The target was a DUF2795 domain-containing protein from Streptosporangiales.

Target sequence: MVVTRREIAEHLEGAFGSGPLKRGQVISAAESQGARSDVLSVLGRLPDGFYPHLRSLWDHLPEVPRDAQPHVRRDS

Starting antibody Fv, numbered sequentially along each chain: VH: QVQLVQSGAEVKKPGASVKVSCKAFGYTFTDYWMHWVRQAPGQGLEWVGWISAKNGKTNYAQKFQGRVTMTRDTSISTAYMELSRLRSDDTAVYYCARRPMDYLYFDIWGQGTMVTVSS VL: DIQMTQSPSSVSASVGDRVTIACRASESVRNFLNWYQQRPGKAPQLLIYAASKLHSGVPSRFSGSGSGTDFTLTINSLQPEDFATYYCQQMLNVPFTFGGGTKLEIK

Predicted complex (target, then binder):
Amino acid sequence: MVVTRREIAEHLEGAFGSGPLKRGQVISAAESQGARSDVLSVLGRLPDGFYPHLRSLWDHLPEVPRDAQPHVRRDS
Amino acid sequence: QVQLVQSGAEVKKPGASVKVSCKAFGYTFTDYWMHWVRQAPGQGLEWVGWISAKNGKTNYAQKFQGRVTMTRDTSISTAYMELSRLRSDDTAVYYCARRPMDYLYFDIWGQGTMVTVSS
Amino acid sequence: DIQMTQSPSSVSASVGDRVTIACRASESVRNFLNWYQQRPGKAPQLLIYAASKLHSGVPSRFSGSGSGTDFTLTINSLQPEDFATYYCQQMLNVPFTFGGGTKLEIK
Repeated sequence: MVVTRREIAEHLEGAFGSGPLKRGQVISAAESQGARSDVLSVLGRLPDGFYPHLRSLWDHLPEVPRDAQPHVRRDS
Repeated sequence: QVQLVQSGAEVKKPGASVKVSCKAFGYTFTDYWMHWVRQAPGQGLEWVGWISAKNGKTNYAQKFQGRVTMTRDTSISTAYMELSRLRSDDTAVYYCARRPMDYLYFDIWGQGTMVTVSS
Repeated sequence: DIQMTQSPSSVSASVGDRVTIACRASESVRNFLNWYQQRPGKAPQLLIYAASKLHSGVPSRFSGSGSGTDFTLTINSLQPEDFATYYCQQMLNVPFTFGGGTKLEIK
């Protein structure tokens, strides 16, 4: 099952409303919004740091496609 | 044109409530958070809280917790702030300010609503 | 709560001057620091975000610097429209606190 940026975005809705999140807070926010284990595993690849908004994640997750792609496989 | 238009000035007595509206124009209302900031006459800016236009979740500054309620109506692109049990030190201009989801700033502000609380 | 202290509280300057306004946070806010300009009777307007990034449409005579606890807004070659009150704001943690303001007056 391919994790997409759209799926990540859906599980982080509103999470950045009260400011930047640390890596652990990003993962916890996604988990509290019902993200499946594959999504949480992908978010676990984020380096330690402060993430001011959703878009700031993507430079650290370049392999994650924007939308579901039938030919894109994520094996880590 | 992107703008936020607020309801008109209010004069209230201590103990009353006030509800200020903030109507959004020229952008997708649900793609932004709405913040509320107040400014007492001759004083600085004080953050009151935020509401997510998309899902209605809120976060209030502790000093307003229990007295402020923020709501929105996505069908008319309008945010509301209601402040109850008013006292004289609630006299201020109340601003709505939008926050883009991809930034940490307030880029568009309403014109402000003067709320005067006097006995 | 993170306290934001601005200095000076007011400054008198002439058109063409260079003015520097300081903002200090009670604890590190990293680079999550904004500057706003407020003209009399108007809503604030964003100038600088992320400590040093110029908001779209803001004249290049405005610049921001600093990180952590100490921040500076600099206005080079003051213009008549720059006489206003300036506020810093941290957005690391709620409540998103503002500095007390610096009023820039014509000399």

All structures and effects on binding were computed rather than measured, and may be mistaken.

The first variant, VH W33Y/Y103G, took the starting design as its template. VH W33, in CDR-H1, had rested against target loop residues G14, F16 and G17, while VH Y103, in CDR-H3, had only grazed target H53 and R55. Once both replacements were made, the binder was predicted to grip the target more tightly. VH Y33 hydrogen-bonded to the backbone of target G17, and new packing appeared between VH R99 and that glycine and between VL L92 and target P20. Either the added hydrogen bond or the removal of a little-used ring may have helped. This variant became the template.

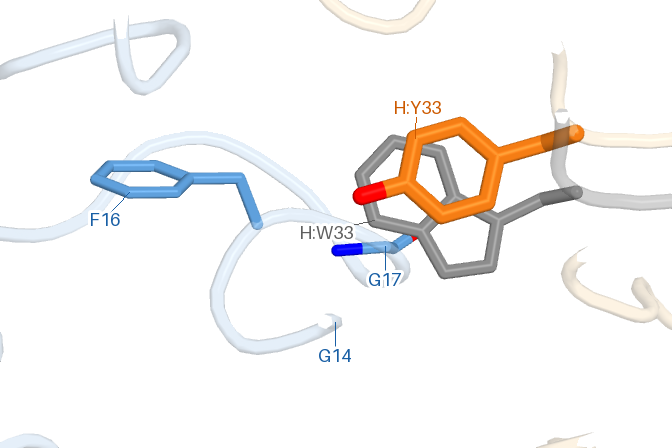
VH W33Y beside target G14, F16 and G17, with the old side chain in gray, the new one in orange and target residues in blue. The close-ups each come from a single predicted structure, whose polar contacts are dashed; the description keeps to bonds found in a majority of the models.

VH K54H/VL L92D changed a CDR-H2 lysine that formed a salt bridge with target E13 and a CDR-L3 leucine that lay against target P20 and F50. Set against the template, its predicted binding was far inferior. No reliable bound arrangement emerged. Losing the charge pair and placing a carboxylate against nonpolar rings were both plausible causes.

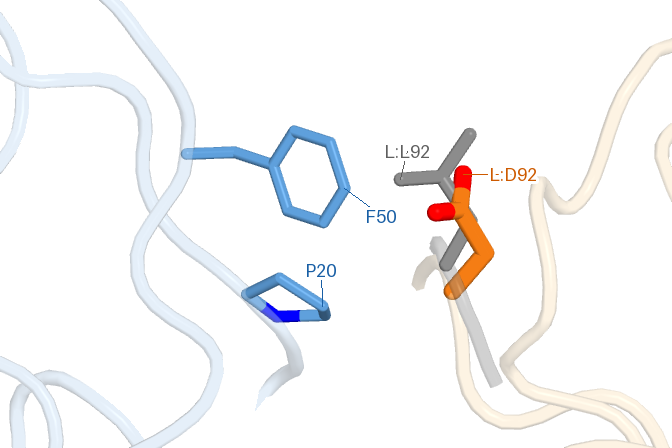
VL L92D beside target P20 and F50.

In VH Y33G/VL R30L, the residues replaced were the tyrosine bonded to target G17 and a CDR-L1 arginine lying against target F50. The predicted outcome was a large loss of affinity, and the complex could not be modelled with confidence. Glycine offered no side chain to cover the target loop, which may have been costly, although the VL replacement could have contributed.

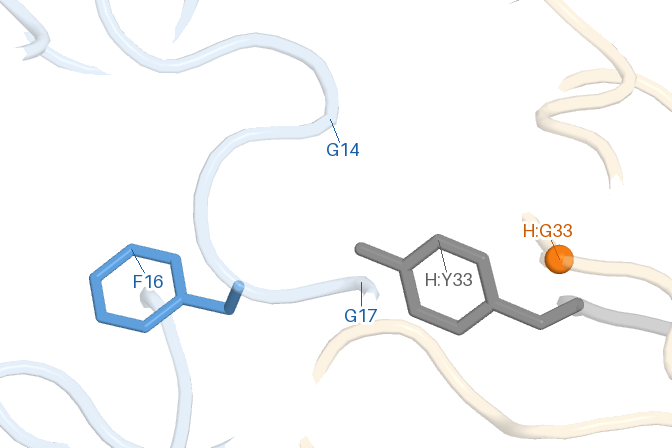
VH Y33G beside target G14, F16 and G17.

VH Y33F/K54Q removed the hydroxyl from the tyrosine at target G17 and the charge from the lysine paired with target E13. With this pair adopted, the target was expected to be held far more weakly. The binder's placement was uncertain, so new contacts could not be assigned. Two polar interactions had been given up together, and either might have accounted for the result.

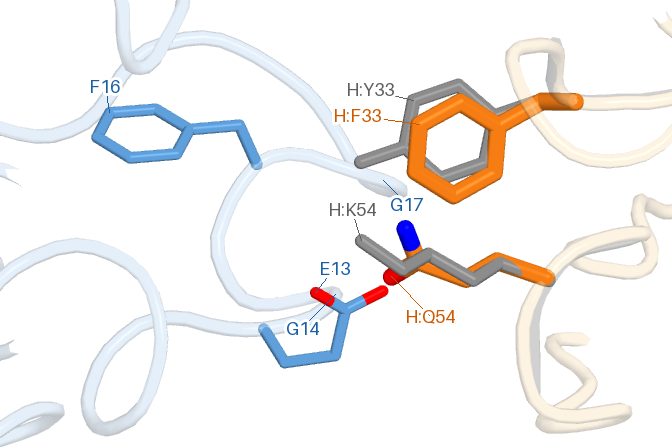
VH Y33F/K54Q, overlaid on the template's pose, with target E13, G14, F16 and G17.

VL R30F/F32R exchanged two CDR-L1 side chains, the arginine against target F50 and the phenylalanine against target P20 and F50. After the exchange, the modelled grip was much looser than the template's, with no dependable docking geometry. The loop's composition was unchanged, which suggested that placement mattered: arginine at VL 32 probably suited the nonpolar patch poorly.

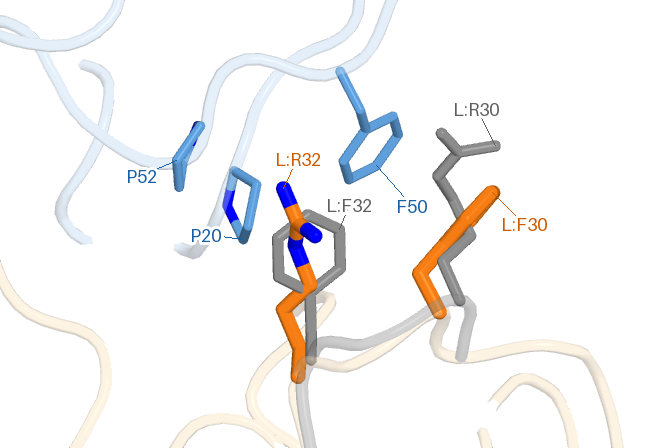
VL R30F/F32R beside target P20, F50 and P52.

VH N55L/VL R30Y altered a CDR-H2 asparagine at the fringe of target E13 and the arginine next to target F50. Compared with the template, its computed binding was superior. VH L55 now packed against target E13 and VL Y30 against target F50, although the packing gained earlier by VH R99 and VL L92 disappeared. Fuller contact with the glutamate, or the pairing of two aromatic rings, may have supplied the gain. Both replacements were carried into the template.

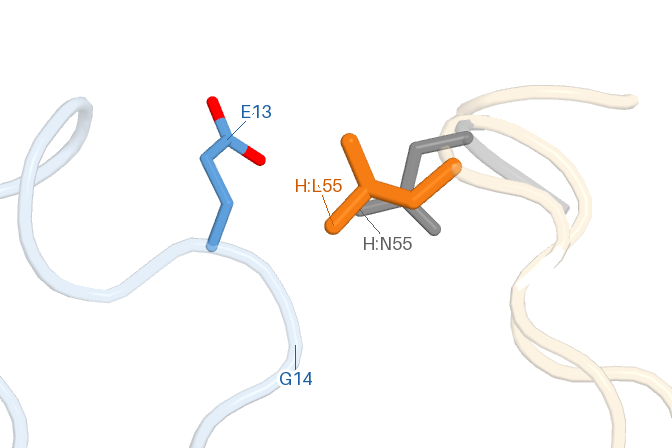
VH N55L beside target E13 and G14.

In CDR-H3, VH G103T/L104M replaced a glycine that skimmed target H53 and a leucine seated on target P20 and P52. The prediction was a large drop in affinity. VH T103 still only skimmed the histidine, while VH M104 kept both prolines and added target G19. VH R99 and VL F32 also gained packing, on target G17 and P52 respectively. These contacts did not explain the loss.

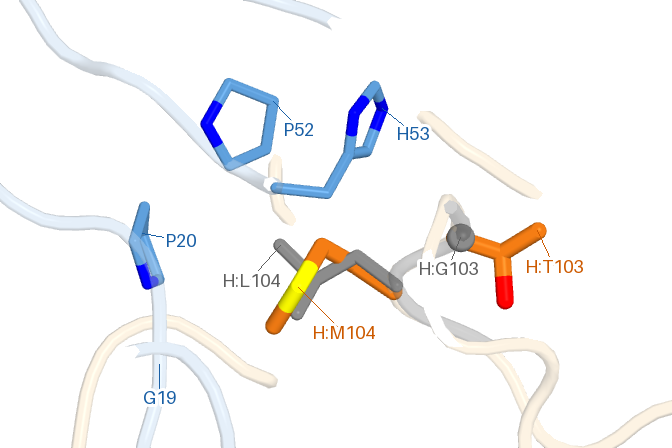
VH G103T/L104M beside target G19, P20, P52 and H53.

VL Y30F/M91G changed the tyrosine on target F50 and a CDR-L3 methionine in marginal contact with target G19 and P20. Had it been adopted, the predicted hold on the target would have been much weaker. No trustworthy complex was obtained. Since phenylalanine preserved the ring, suspicion fell more on the glycine, which could have loosened CDR-L3, but the two effects were not separated.

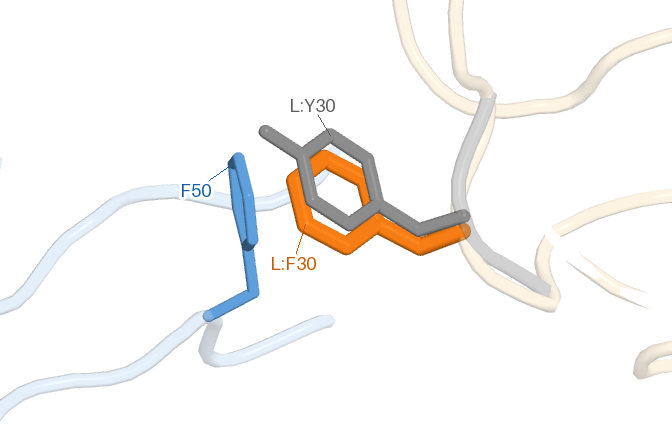
VL Y30F, overlaid on the template's pose, with target F50.

VL F32D/L92E put acidic residues in place of the phenylalanine on target P20 and F50 and the leucine on target F50. With these in place, the binder was predicted to grip far more loosely, and its position on the target was unresolved. Carboxylates are costly to strip of water, and a proline and a phenylalanine would probably have offered little in return.

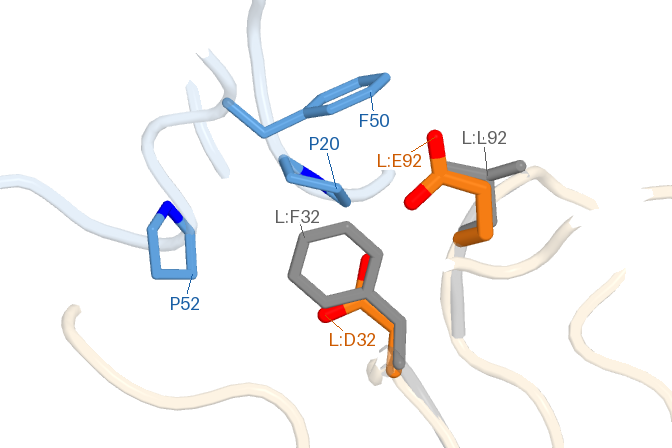
VL F32D/L92E, overlaid on the template's pose, with target P20, F50 and P52.

VL Y30L/F32L substituted leucine for two aromatic residues that both touched target F50, the second also touching target P20. Its modelled binding proved far inferior to the template's. VL L30 still reached target F50, but VL L32 retained only target P20, while VH R99 regained packing on target G17. Hydrophobicity alone seemed insufficient here, perhaps because a broad ring covered the patch better than a branched chain.

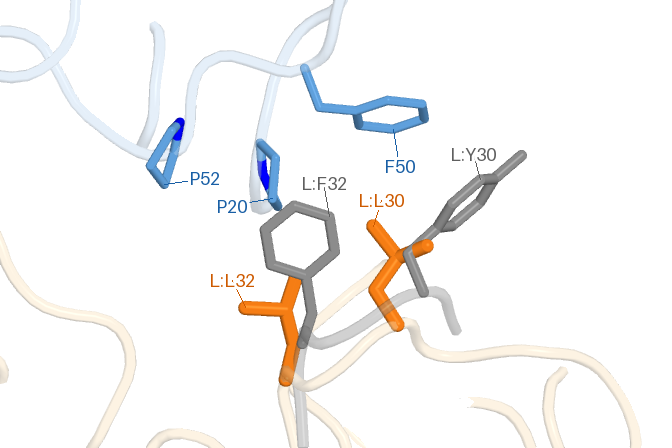
VL Y30L/F32L beside target P20, F50 and P52.

VH Y33E/G103Y replaced the tyrosine bonded to target G17 and returned the glycine near target H53 to its starting identity. The computed result was a steep loss of affinity, without a credible binding mode. Glutamate lacked a ring to lay over the target loop, and the restored tyrosine may also have undone part of the first variant's gain.

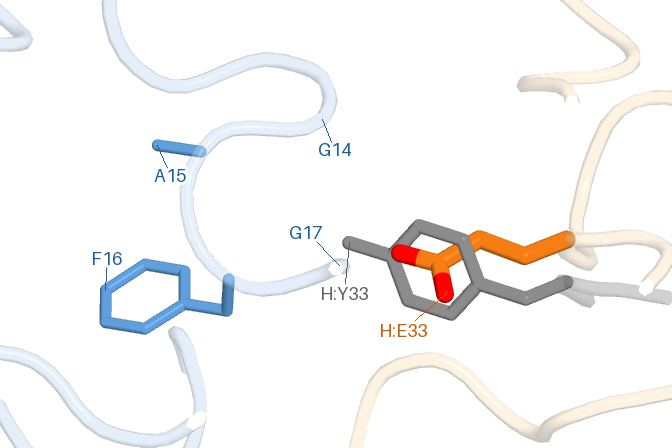
VH Y33E beside target G14, A15, F16 and G17.

In CDR-H2, VH L55S/N59H changed the leucine against target E13 and an asparagine hydrogen-bonded to target S18. With these replacements adopted, the target was expected to be held more tightly. VH S55 and VH S52 both hydrogen-bonded to target E13, and VH K57 bonded to its backbone. Meanwhile, VH H59 scarcely reached target S18, VH W50 stopped packing on that serine, and VH K54 lost its salt bridge. The polar network around the glutamate may have outweighed these losses. This variant became the template.

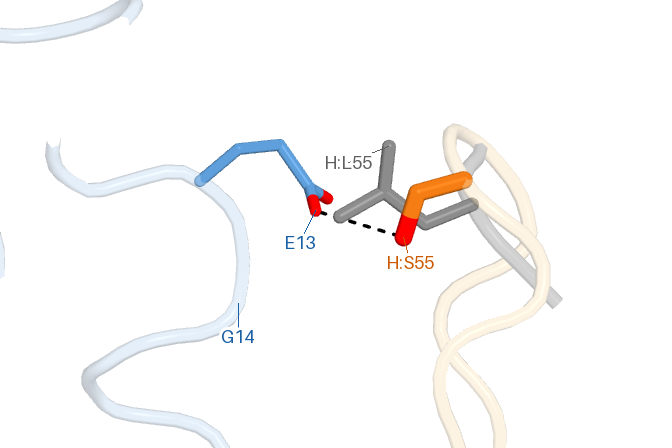
VH L55S beside target E13 and G14.

VH K57A/R99W replaced two residues that hydrogen-bonded to the target backbone, the CDR-H2 lysine at E13 and the CDR-H3 arginine at F16 and G17. Once they were changed, the predicted grip was much looser, and the binder could not be placed reliably. Arginine can donate hydrogen bonds to neighbouring carbonyls at once, a role that bulky tryptophan probably could not fill. Removing the lysine may have added to the cost.

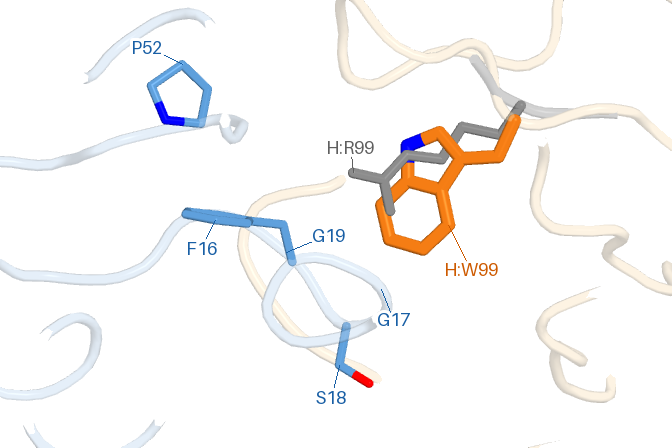
VH R99W, overlaid on the template's pose, with target F16, G17, S18, G19 and P52.

VH D102S/VL F32R altered a CDR-H3 aspartate, which lay against target R55 and bonded through its own backbone to target H53, and the phenylalanine on target P20 and F50. Relative to the template, predicted binding was far inferior. The modelling settled on no firm arrangement. Serine could in principle have kept the backbone bond but offered no charge to complement target R55, and arginine at VL 32 may again have been mismatched with its nonpolar surroundings.

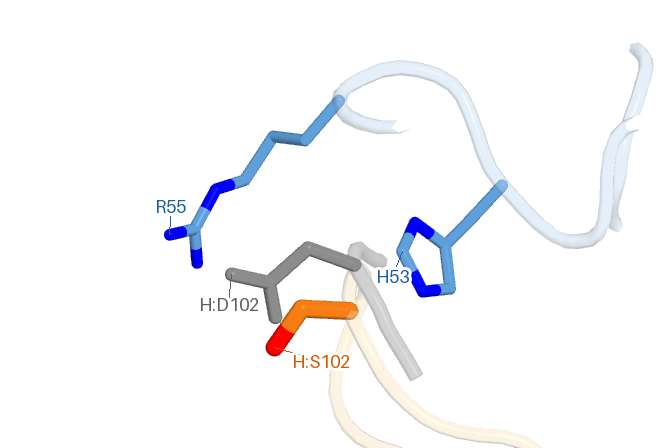
VH D102S beside target H53 and R55.

In CDR-L3, VL V94T/F96L changed a valine touching target S18 and a phenylalanine covering target S18 and G19. The predicted outcome was a loss of affinity. VL T94 maintained its contact, whereas VL L96 merely brushed target S18, and VH Y33 gained packing on target F16. Reduced coverage of the loop by the smaller leucine was a likely explanation, though it was not tested alone.

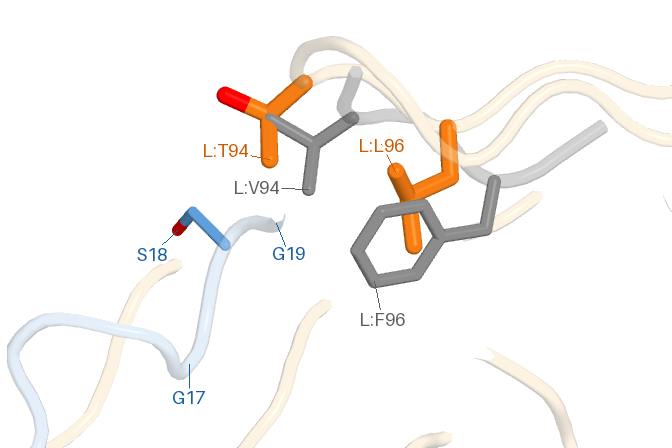
VL V94T/F96L beside target G17, S18 and G19.

VH G103R/L104V replaced the glycine at the edge of target H53 and the leucine that, in this template, spanned target G19, P20 and P52. Adopting the pair was predicted to weaken the hold on the target. VH R103 made no substantial contact, VH V104 reached only target P52, and VH K57 lost its bond to target E13. Valine was perhaps too short to bridge the prolines, with arginine supplying nothing to compensate.

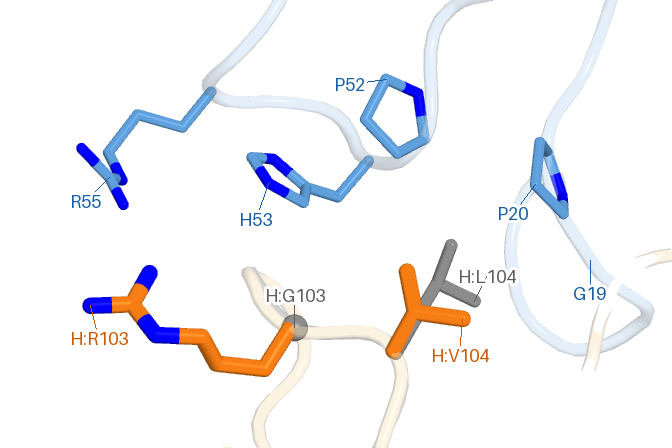
VH G103R/L104V beside target G19, P20, P52, H53 and R55.

VH H59N/VL Y30S reverted the histidine bordering target S18 and replaced the tyrosine on target F50. After both changes, the binder was predicted to grip about as tightly as the template, which was retained. VH N59 recovered its hydrogen bond to target S18, while VL S30 made no consistent target contact. The two effects may have cancelled, or both may have been small.

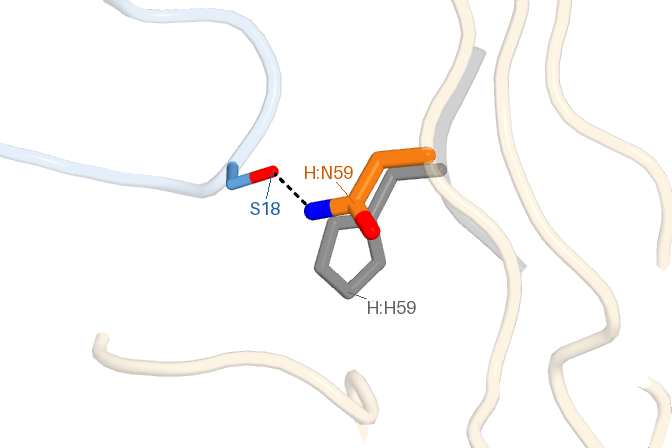
VH H59N beside target S18.

VH Y33F/VL F32Y took a hydroxyl from the ring that lay on target G14 and G17 and bonded to the latter's backbone, and added one to the ring on target P20 and F50. Set against the template, its computed binding was essentially indistinguishable, and it was not carried forward. VH F33 lacked the hydrogen bond but extended its packing to target F16. VL Y32 kept only target P20, and VH K57 lost its bond to target E13. Keeping both rings may have mattered more than their hydroxyls. The result also cast suspicion on VH K54Q in the earlier VH Y33F/K54Q variant, although the templates differed.

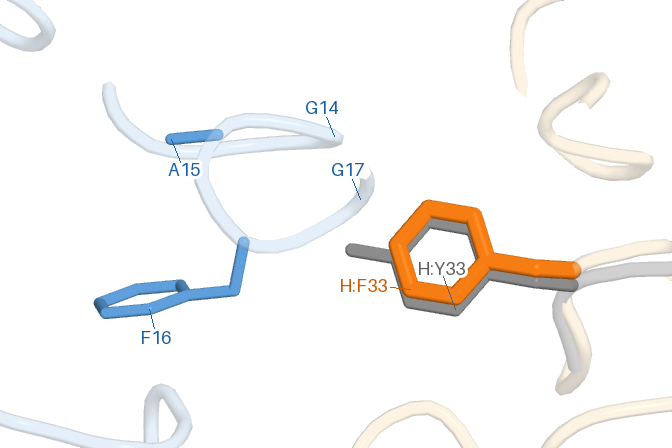
VH Y33F beside target G14, A15, F16 and G17.

The best design overall was the template established by VH L55S/N59H. It differed from the start by VH W33Y/N55S/N59H/Y103G and VL R30Y and was predicted to bind far better, with moderate confidence in the modelled interface.

Its sequence was: VH: QVQLVQSGAEVKKPGASVKVSCKAFGYTFTDYYMHWVRQAPGQGLEWVGWISAKSGKTHYAQKFQGRVTMTRDTSISTAYMELSRLRSDDTAVYYCARRPMDGLYFDIWGQGTMVTVSS VL: DIQMTQSPSSVSASVGDRVTIACRASESVYNFLNWYQQRPGKAPQLLIYAASKLHSGVPSRFSGSGSGTDFTLTINSLQPEDFATYYCQQMLNVPFTFGGGTKLEIK

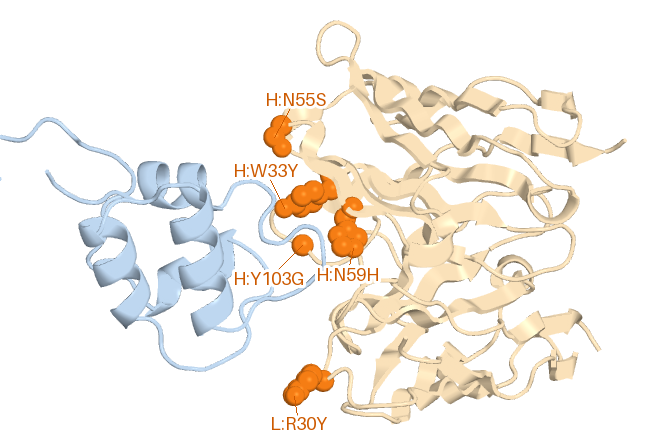
The whole final complex, with the target in pale blue, the binder in pale orange and side chains that differ from the start as orange spheres.

Taken together, the predictions favored a binder that met the target's E13 to P20 loop with aromatic rings and hydrogen-bond donors. Because replacements came in pairs, preferences at single positions remained inferences. The target backbone around F16 and G17 was best served by tyrosine or phenylalanine at VH 33 and arginine at VH 99, alongside VH W50, which was never varied. Target E13 was suited by small donors at VH 52 and 55, with lysines retained at VH 54 and 57, although the salt bridge itself appeared dispensable.

On the nonpolar patch of target P20, F50 and P52, the predictions favored leucine at VH 104 and VL 92 and an aromatic ring at VL 32. Nearby, they favored phenylalanine at VL 96 over target S18 and G19, aspartate at VH 102 beside target R55, and glycine at VH 103. VL 30 and VH 59 appeared more permissive, at least when changed together. The predictions argued against charged residues at VL 32 or 92, removal of the rings at VH 33, VL 32 or VL 96, glycine at VL 91, and enlarging VH 103 while reshaping VH 104.